# A minibinder for a Microcystis acetyltransferase

The surface this binder covers is made mostly of short strands and loops, with exposed backbone and hydrophobic side chains flanked by charged ones. It belongs to 2,3,4,5-tetrahydropyridine-2,6-dicarboxylate N-acetyltransferase from Microcystis. Every structure and binding outcome here is a prediction, with no affinity measurement behind it.

Target sequence: MFNLKHQLYLLISKFLEEQERIEKRQQLSENATFHSSVKFIGKCENYRGDKSLITIGENTIILGELFLFTHGGKIEIGKNCYIGEKTGIRSANSIKIGNEVIIADDVNIYDTDAHSLNYVLRQK

Starting binder: MDDFTILDVEATRDFFSIRFRNDADRPRRVRISVRNLDGGTVKIIVVEVDAGATITIEVRRPPPLEVEHLFGDDPPERLSFEPEA

Co-folded model of the target and the binder:
Amino acid sequence: MFNLKHQLYLLISKFLEEQERIEKRQQLSENATFHSSVKFIGKCENYRGDKSLITIGENTIILGELFLFTHGGKIEIGKNCYIGEKTGIRSANSIKIGNEVIIADDVNIYDTDAHSLNYVLRQK
Amino acid sequence: MDDFTILDVEATRDFFSIRFRNDADRPRRVRISVRNLDGGTVKIIVVEVDAGATITIEVRRPPPLEVEHLFGDDPPERLSFEPEA
Repeated sequence: MFNLKHQLYLLISKFLEEQERIEKRQQLSENATFHSSVKFIGKCENYRGDKSLITIGENTIILGELFLFTHGGKIEIGKNCYIGEKTGIRSANSIKIGNEVIIADDVNIYDTDAHSLNYVLRQK
Repeated sequence: MDDFTILDVEATRDFFSIRFRNDADRPRRVRISVRNLDGGTVKIIVVEVDAGATITIEVRRPPPLEVEHLFGDDPPERLSFEPEA
């Protein structure tokens, strides 16, 4: 009896995790252009409104955040990359990540003077 | 370090930061490695930087509020900037 209830909770938990993955991928598809093999459990905020401005290549895994500012920005991520958790890529001009790149967890990459605004540091 | 200008380097308990510009007339790749004091690599960042572009890369450290860091030393790690050929 107790074992059956536990198994039902595990099944429900797996279902909810899968729904979250689908939702994350849908959010990504509204904000970026990416190869079907891409795995995404991070966050993508494209305030430019043009999903061609964020491109993600084959077999890339993104656990972090991609961010375009309202007035500018472009992010290109190539094939076979890994973008770690709590890592942010924030562009007002252009940031390109080549192929077969590993970016560790807890990294901020930006092409603005956002450091002087402390904005990037506060978004963890 | 041909064709790159390091504009700023900052290191605190909470982060390492490097701001640099690609002075070449073509895109160049840069590897930034955070290594512990014995030379082992802890974090790797590779970026392609467009001609004339300025990029800031900030590597956050674990908060010193965790027990293992509460009475810890200065960072056991170092930041290195390695332009790729």

The binder has 85 residues, so any higher residue number below belongs to the target. Binder strand 4 (including K43 to E48) lies along the target's K96, I97, V101, I103, A104 and V107. Strand 5 (including I55 to R60) forms backbone hydrogen bonds with the target's D106, N108 and Y110. Each mutant is made from the running best and compared with it.

## E10P + R19Q + E58Y + R60K

With E10P + R19Q + E58Y + R60K in place, the binder is predicted to bind worse. Originally, E58 hydrogen-bonds to the target's N108 and R60 to the backbones of K86 and D106. The mutant cannot be placed reliably, so its contacts are unknown. Proline often disrupts strands, but no single mutation can be blamed.

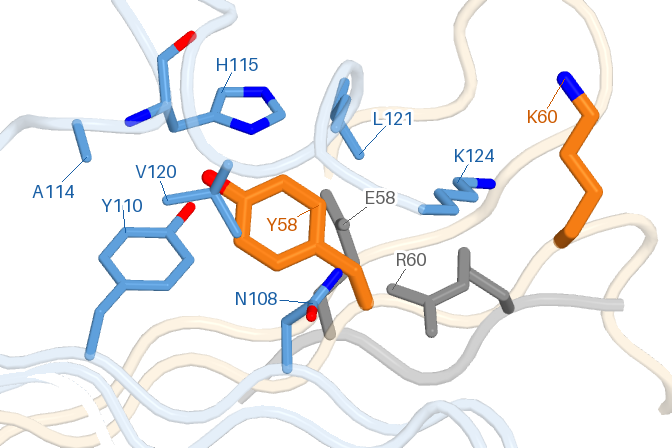
E58Y and R60K laid onto the earlier pose near target N108, Y110 and L121, with old side chains gray, new ones orange and target residues blue. Dashes in these pictures mark polar contacts in a single prediction; the text follows the consensus of the predictions, so the two can differ.

## R29F + V47M + E58Y

The R29F + V47M + E58Y mutant's predicted grip is looser than before. R29 grazed the target's N99 and V101, and V47 rested against I97; now no dependable binding mode emerges. E58Y is shared with the previous mutant, raising suspicion about a ring beside N108.

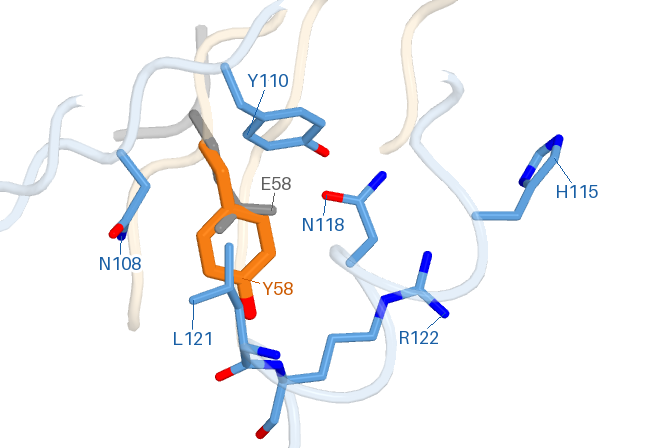
E58Y with target N108, Y110 and L121.

## E48D + I55V + E58I + V59I

Computed for E48D + I55V + E58I + V59I: weaker binding. The model finds no convincing placement. Shortening E48 may strain its salt bridge with the target's K96, and an isoleucine side chain cannot hydrogen-bond to N108 as E58 did.

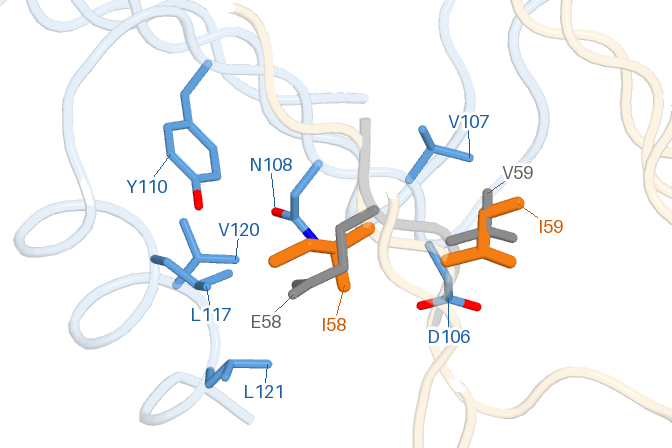
E58I and V59I with target D106, V107 and N108.

## I57V + R60V

With I57V + R60V, predicted binding is about the same. Position 57 still brushes the target's V107, N108 and I109. V60 gives up arginine's hydrogen bond to K86 but keeps the backbone bond to D106, suggesting that the main chain matters most here. The starting design remains the running best.

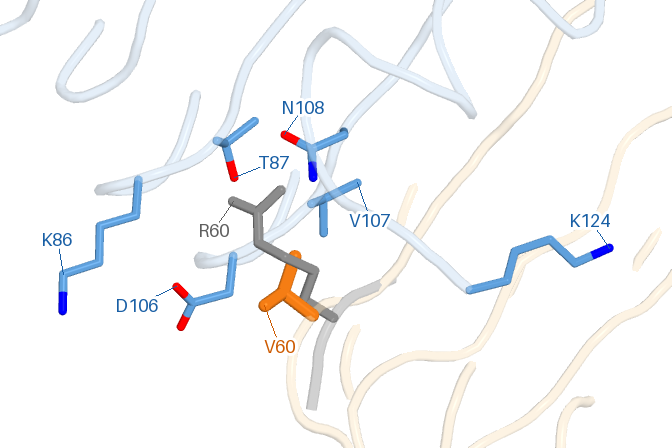
R60V with target K86, D106 and V107.

## F15L + K43W

The F15L + K43W mutant is expected to hold the target more loosely, and its position is uncertain. F15 had no stable contact, whereas K43 lay against the target's A104 and hydrogen-bonded to the D105 backbone. A bulky, neutral indole may suit this acidic loop poorly.

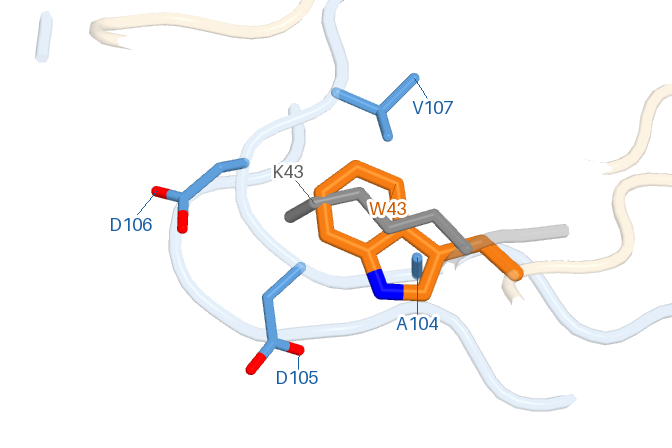
K43W laid onto the earlier pose beside target A104, D105 and D106.

## E10K + K43Y

Computed for E10K + K43Y: weaker binding, again without a trustworthy arrangement. E10 made no lasting contact. Both aromatic replacements of K43 have now fared poorly, which hints that the target's D105 and D106 prefer a flexible, positive neighbor, though neither was tested alone.

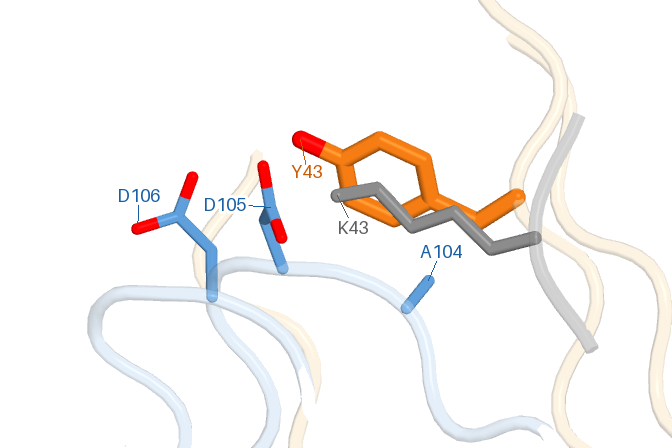
K43Y with target A104, D105 and D106.

## I45A + H69M

With I45A + H69M in place, the binder is predicted to bind far better. I45 pressed against the target's I103 and V107; alanine only skims these and I109. Position 69 stays out of contact. E58 now leans on Y110, while its side-chain bond to N108 and K43's bond to D105 disappear. A smaller residue 45 may let the strands settle more comfortably against the target, although H69M could contribute through the fold. Both mutations enter the running best.

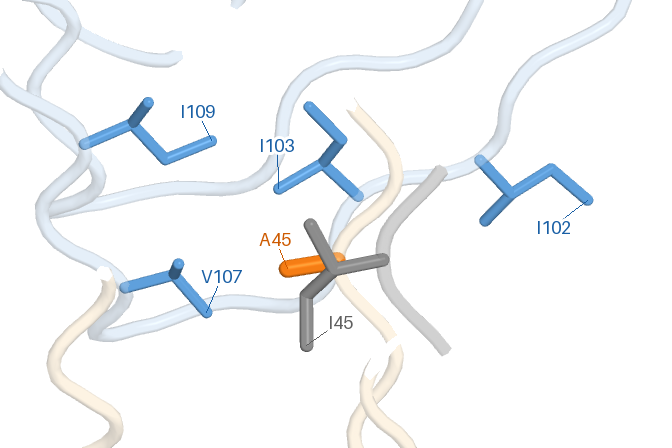
I45A with target I103, V107 and I109.

## A45L + E48D + T56I

The A45L + E48D + T56I mutant's modelled grip is far looser. Leucine restores fuller contact with the target's I103 and V107. D48 hardly reaches K96, losing glutamate's salt bridge and backbone hydrogen bond, while I56 keeps threonine's contacts with Y110. Both the bulk at 45 and the shorter acid are plausible causes.

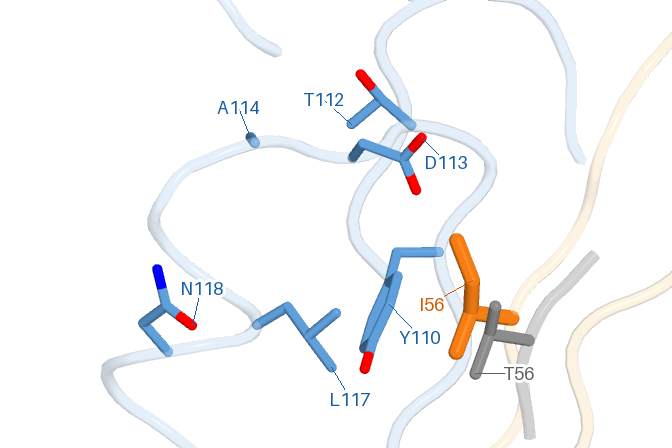
T56I with target Y110, T112 and A114.

## E10A + A45I

Computed for E10A + A45I: weaker binding. Position 10 grazes the target's R122 before and after. Isoleucine again meets I103 and V107, K43 regains its bond to D105, and I57 settles against I109. More contact evidently need not mean a better design. Since this reverses I45A while keeping M69, it supports a preference for alanine, with E10A as a caveat.

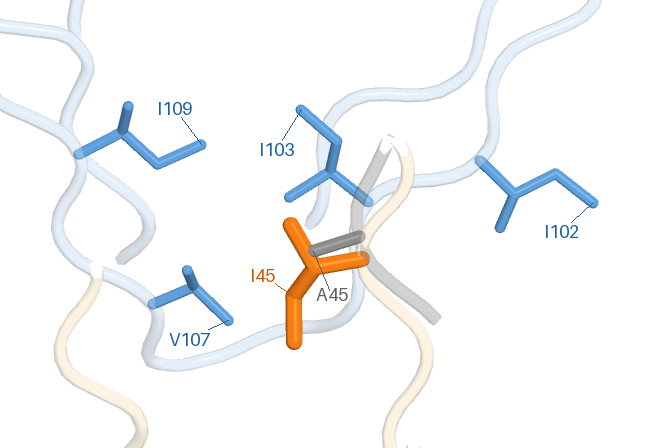
A45I with target I103, V107 and I109.

## F15Y + S17A + R19F + V47I

With F15Y + S17A + R19F + V47I, predicted binding is far worse. Y15 loses phenylalanine's contact with the target's R122, F19 loses a faint one with A114, and position 17 stays unengaged. I47 skims K96 and I97 but no longer I95 or I109. The binder shifts, breaking the K43–D106 salt bridge and the I44–A104 and E58–Y110 hydrogen bonds, although E58 gains one to N108. That shift probably explains the decline, but its trigger is unclear.

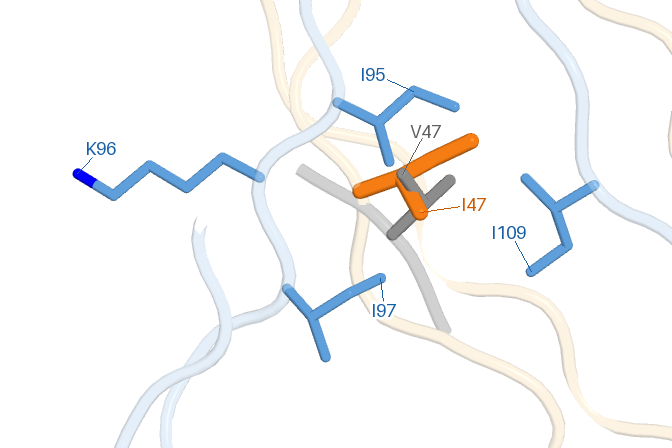
V47I with target I95, K96, I97 and I109.

## R13K + E48R + I55R

The R13K + E48R + I55R mutant's predicted hold is far looser, with no reliable docking. E48 paired with the target's K96, so arginine could turn attraction into repulsion. I55R also puts a long, charged chain where isoleucine sat against D111.

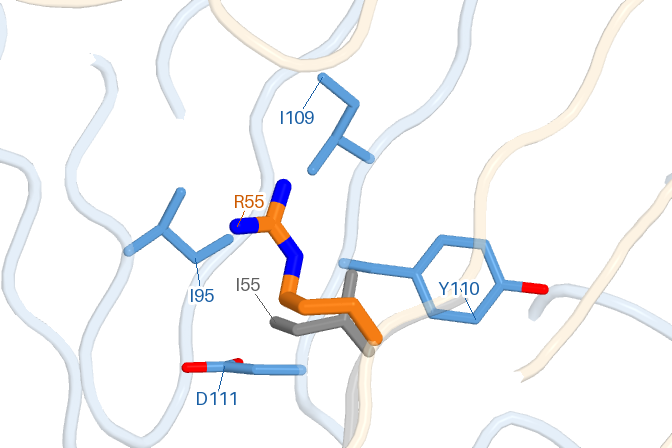
I55R laid onto the earlier pose near target I95, I109 and D111.

## E10L + V46L + I55Y + E58Y

Computed for E10L + V46L + I55Y + E58Y: far weaker binding, and no settled placement. V46, I55 and E58 lay against the target's V101, D111 and Y110, respectively. Enlarging them together may crowd the interface, and E58Y removes the carboxylate that hydrogen-bonded to Y110.

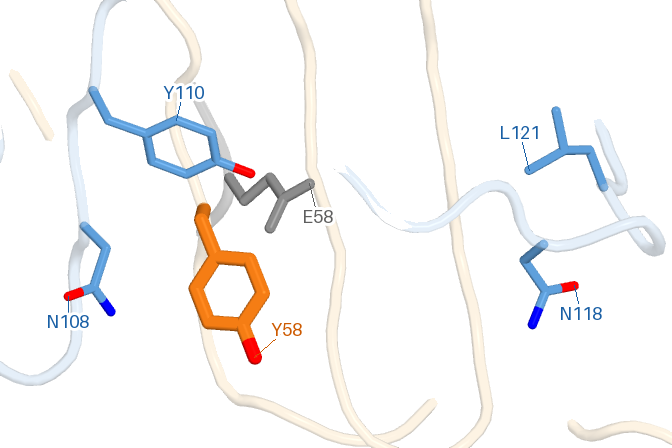
E58Y with target N108, Y110 and L121.

## V9A + E10S + I44V + A53Q

With V9A + E10S + I44V + A53Q in place, the binder is predicted to bind better. Neither A9 nor S10 contacts the target steadily, and V44 keeps the backbone bond to A104. Glutamine at 53 donates a hydrogen bond to the target's S94 backbone, where alanine made no contact. This is an appealing explanation, though not an isolated one. All four mutations join the running best.

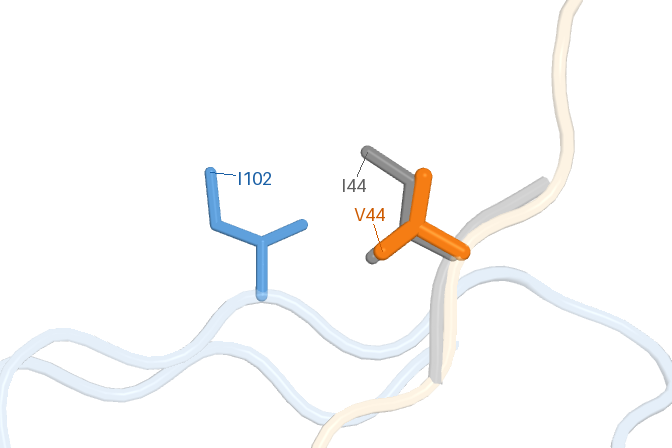
I44V with target I102.

## V46W + Q53A + T56L

The V46W + Q53A + T56L mutant's computed grip is far looser. W46 keeps the target's V101 and adds contact and a backbone bond with I102; L56 keeps Y110 and adds A114. However, A53 loses the S94 bond, and E48 loses its hold on K96, salt bridge included. The larger side chains may gain local contact at the expense of these polar anchors.

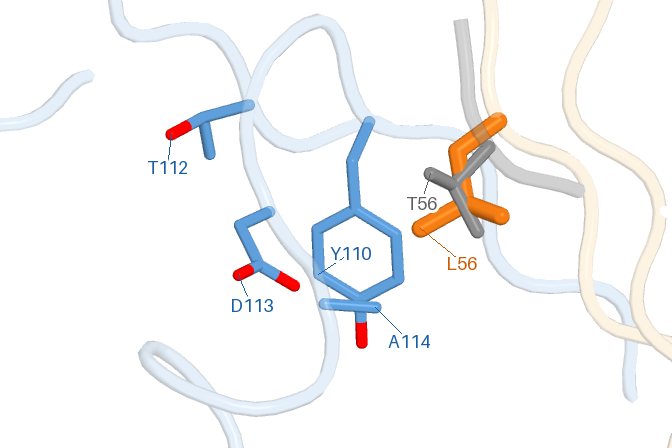
T56L with target Y110, D113 and A114.

## S17N + R29K + V46I + E58D

Computed for S17N + R29K + V46I + E58D: weaker binding. N17 now grazes the target's Y110, K29 loses light contact with N99 and V101, and I46 still meets V101. D58 keeps the backbone bond to N108 and forms a salt bridge with R122, but loses glutamate's hydrogen bond and packing with Y110. Reach may matter here as well as charge.

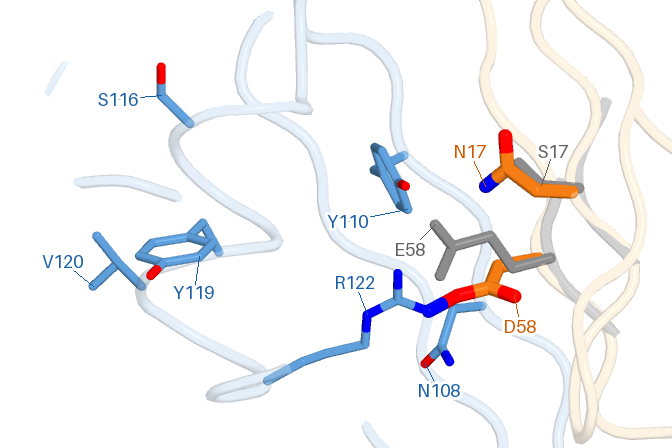
E58D and S17N with target N108, Y110 and R122.

## P27E + V46A + R60K

With P27E + V46A + R60K, the binder is expected to bind better. Unlike proline, E27 reaches the target's K96, forming a salt bridge as E48 loses its own. A46 still touches V101, and K60 preserves the contacts with D106. Elsewhere, R29 and K43 bond to the backbones of N99 and D105, and V44 meets I102. A smaller residue 46 may allow closer seating, but the credit cannot be divided. All three mutations pass into the running best.

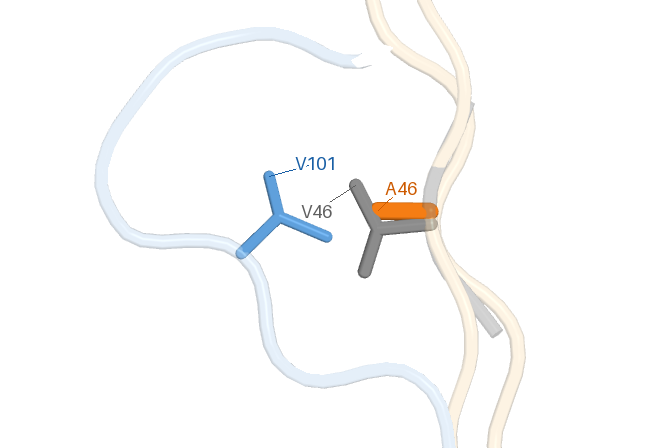
V46A with target V101.

## E77Q + E82R

The E77Q + E82R mutant's predicted grip is essentially unchanged. Neither position contacts the target steadily before or after, which probably explains why the charge changes are tolerated. A45 eases away from the target's I103 without apparent cost. The running best stands.

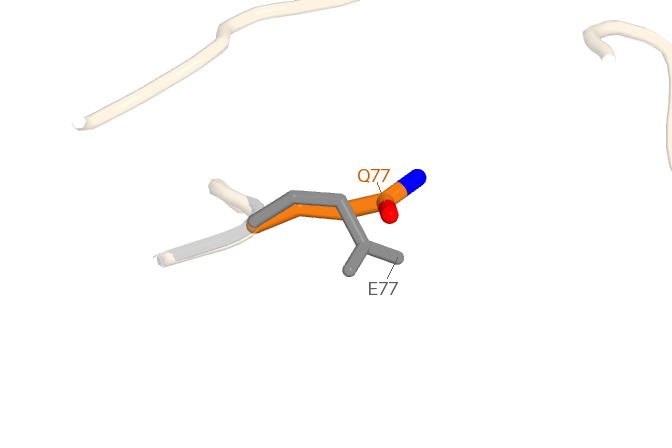
E77Q, with no target residue close enough to draw.

## R19K + S80I

Computed for R19K + S80I: about the same binding. Lysine loses arginine's faint contact with the target's D113, position 80 remains unengaged, and A45 again loosens from I103. These differences appear minor, and neither mutation is kept.

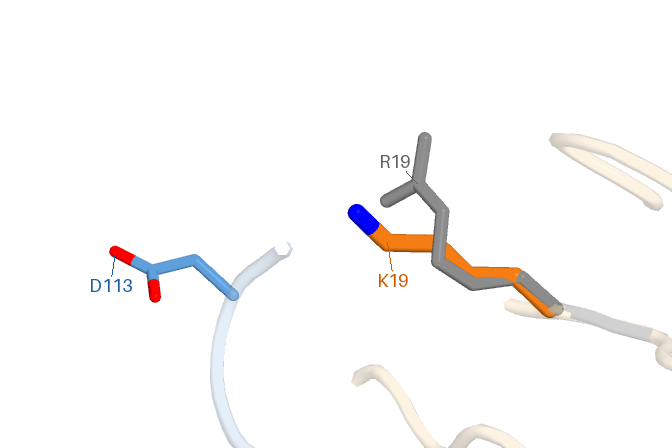
R19K with target D113.

## D3N + I18L + R19K

With D3N + I18L + R19K in place, predicted binding is again about the same. Positions 3 and 18 make no stable contact, and A45 once more relaxes its contact with the target's I103. This time K19 forms a salt bridge with D113. Since that bridge was absent in the previous mutant, it is probably marginal. The running best is unchanged.

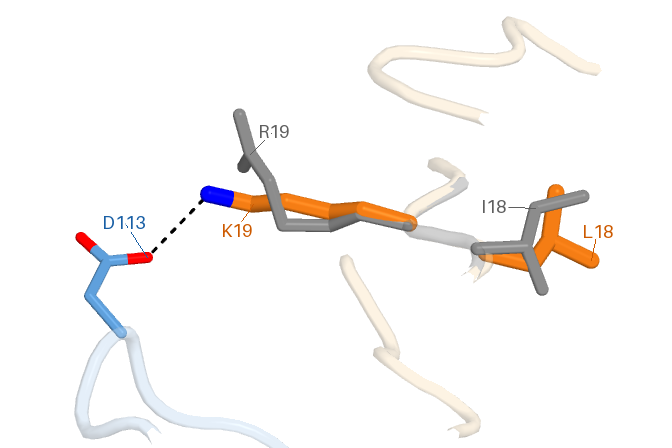
R19K and I18L with target D113.

## The final design

The overall best is the P27E + V46A + R60K mutant, which also carries I45A + H69M and V9A + E10S + I44V + A53Q. It is predicted to bind far better than the starting design, with a confidently modelled interface.

Final binder: MDDFTILDASATRDFFSIRFRNDADRERRVRISVRNLDGGTVKVAAVEVDAGQTITIEVKRPPPLEVEMLFGDDPPERLSFEPEA

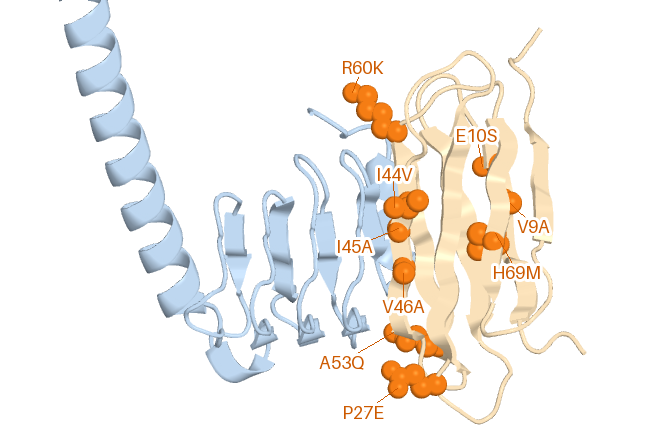
The final complex, with the target pale blue, the binder pale orange and side chains that differ from the start as orange spheres.

## What this target wants from a binder

The predictions favor two binder strands held by backbone hydrogen bonds: V44 and E48 to the target's A104 and K96, and T56, E58 and K60 to its Y110, N108 and D106. Between these anchors, they favor modest hydrophobic side chains. Alanines at 45 and 46 face I103 and V101, V47 meets I97, and I57 and V59 meet I109 and V107.

Around that center, the favored side chains complement the target's polar groups. Glutamates at 27 and 48 sit by K96, lysine at 43 by D105 and D106, and glutamate at 58 reaches both Y110 and R122. R29 and Q53 donate hydrogen bonds to the N99 and S94 backbones. Position 60 appears permissive, accommodating arginine, lysine or valine.

The predictions disfavor enlarging 45, 46 or 47, placing aromatics at 43, shortening or reversing the acid at 48, and replacing I55, T56 or E58. These warnings come from combined mutations, so each remains an inference. Overall, the models favor a compact fit that preserves backbone pairing over added bulk.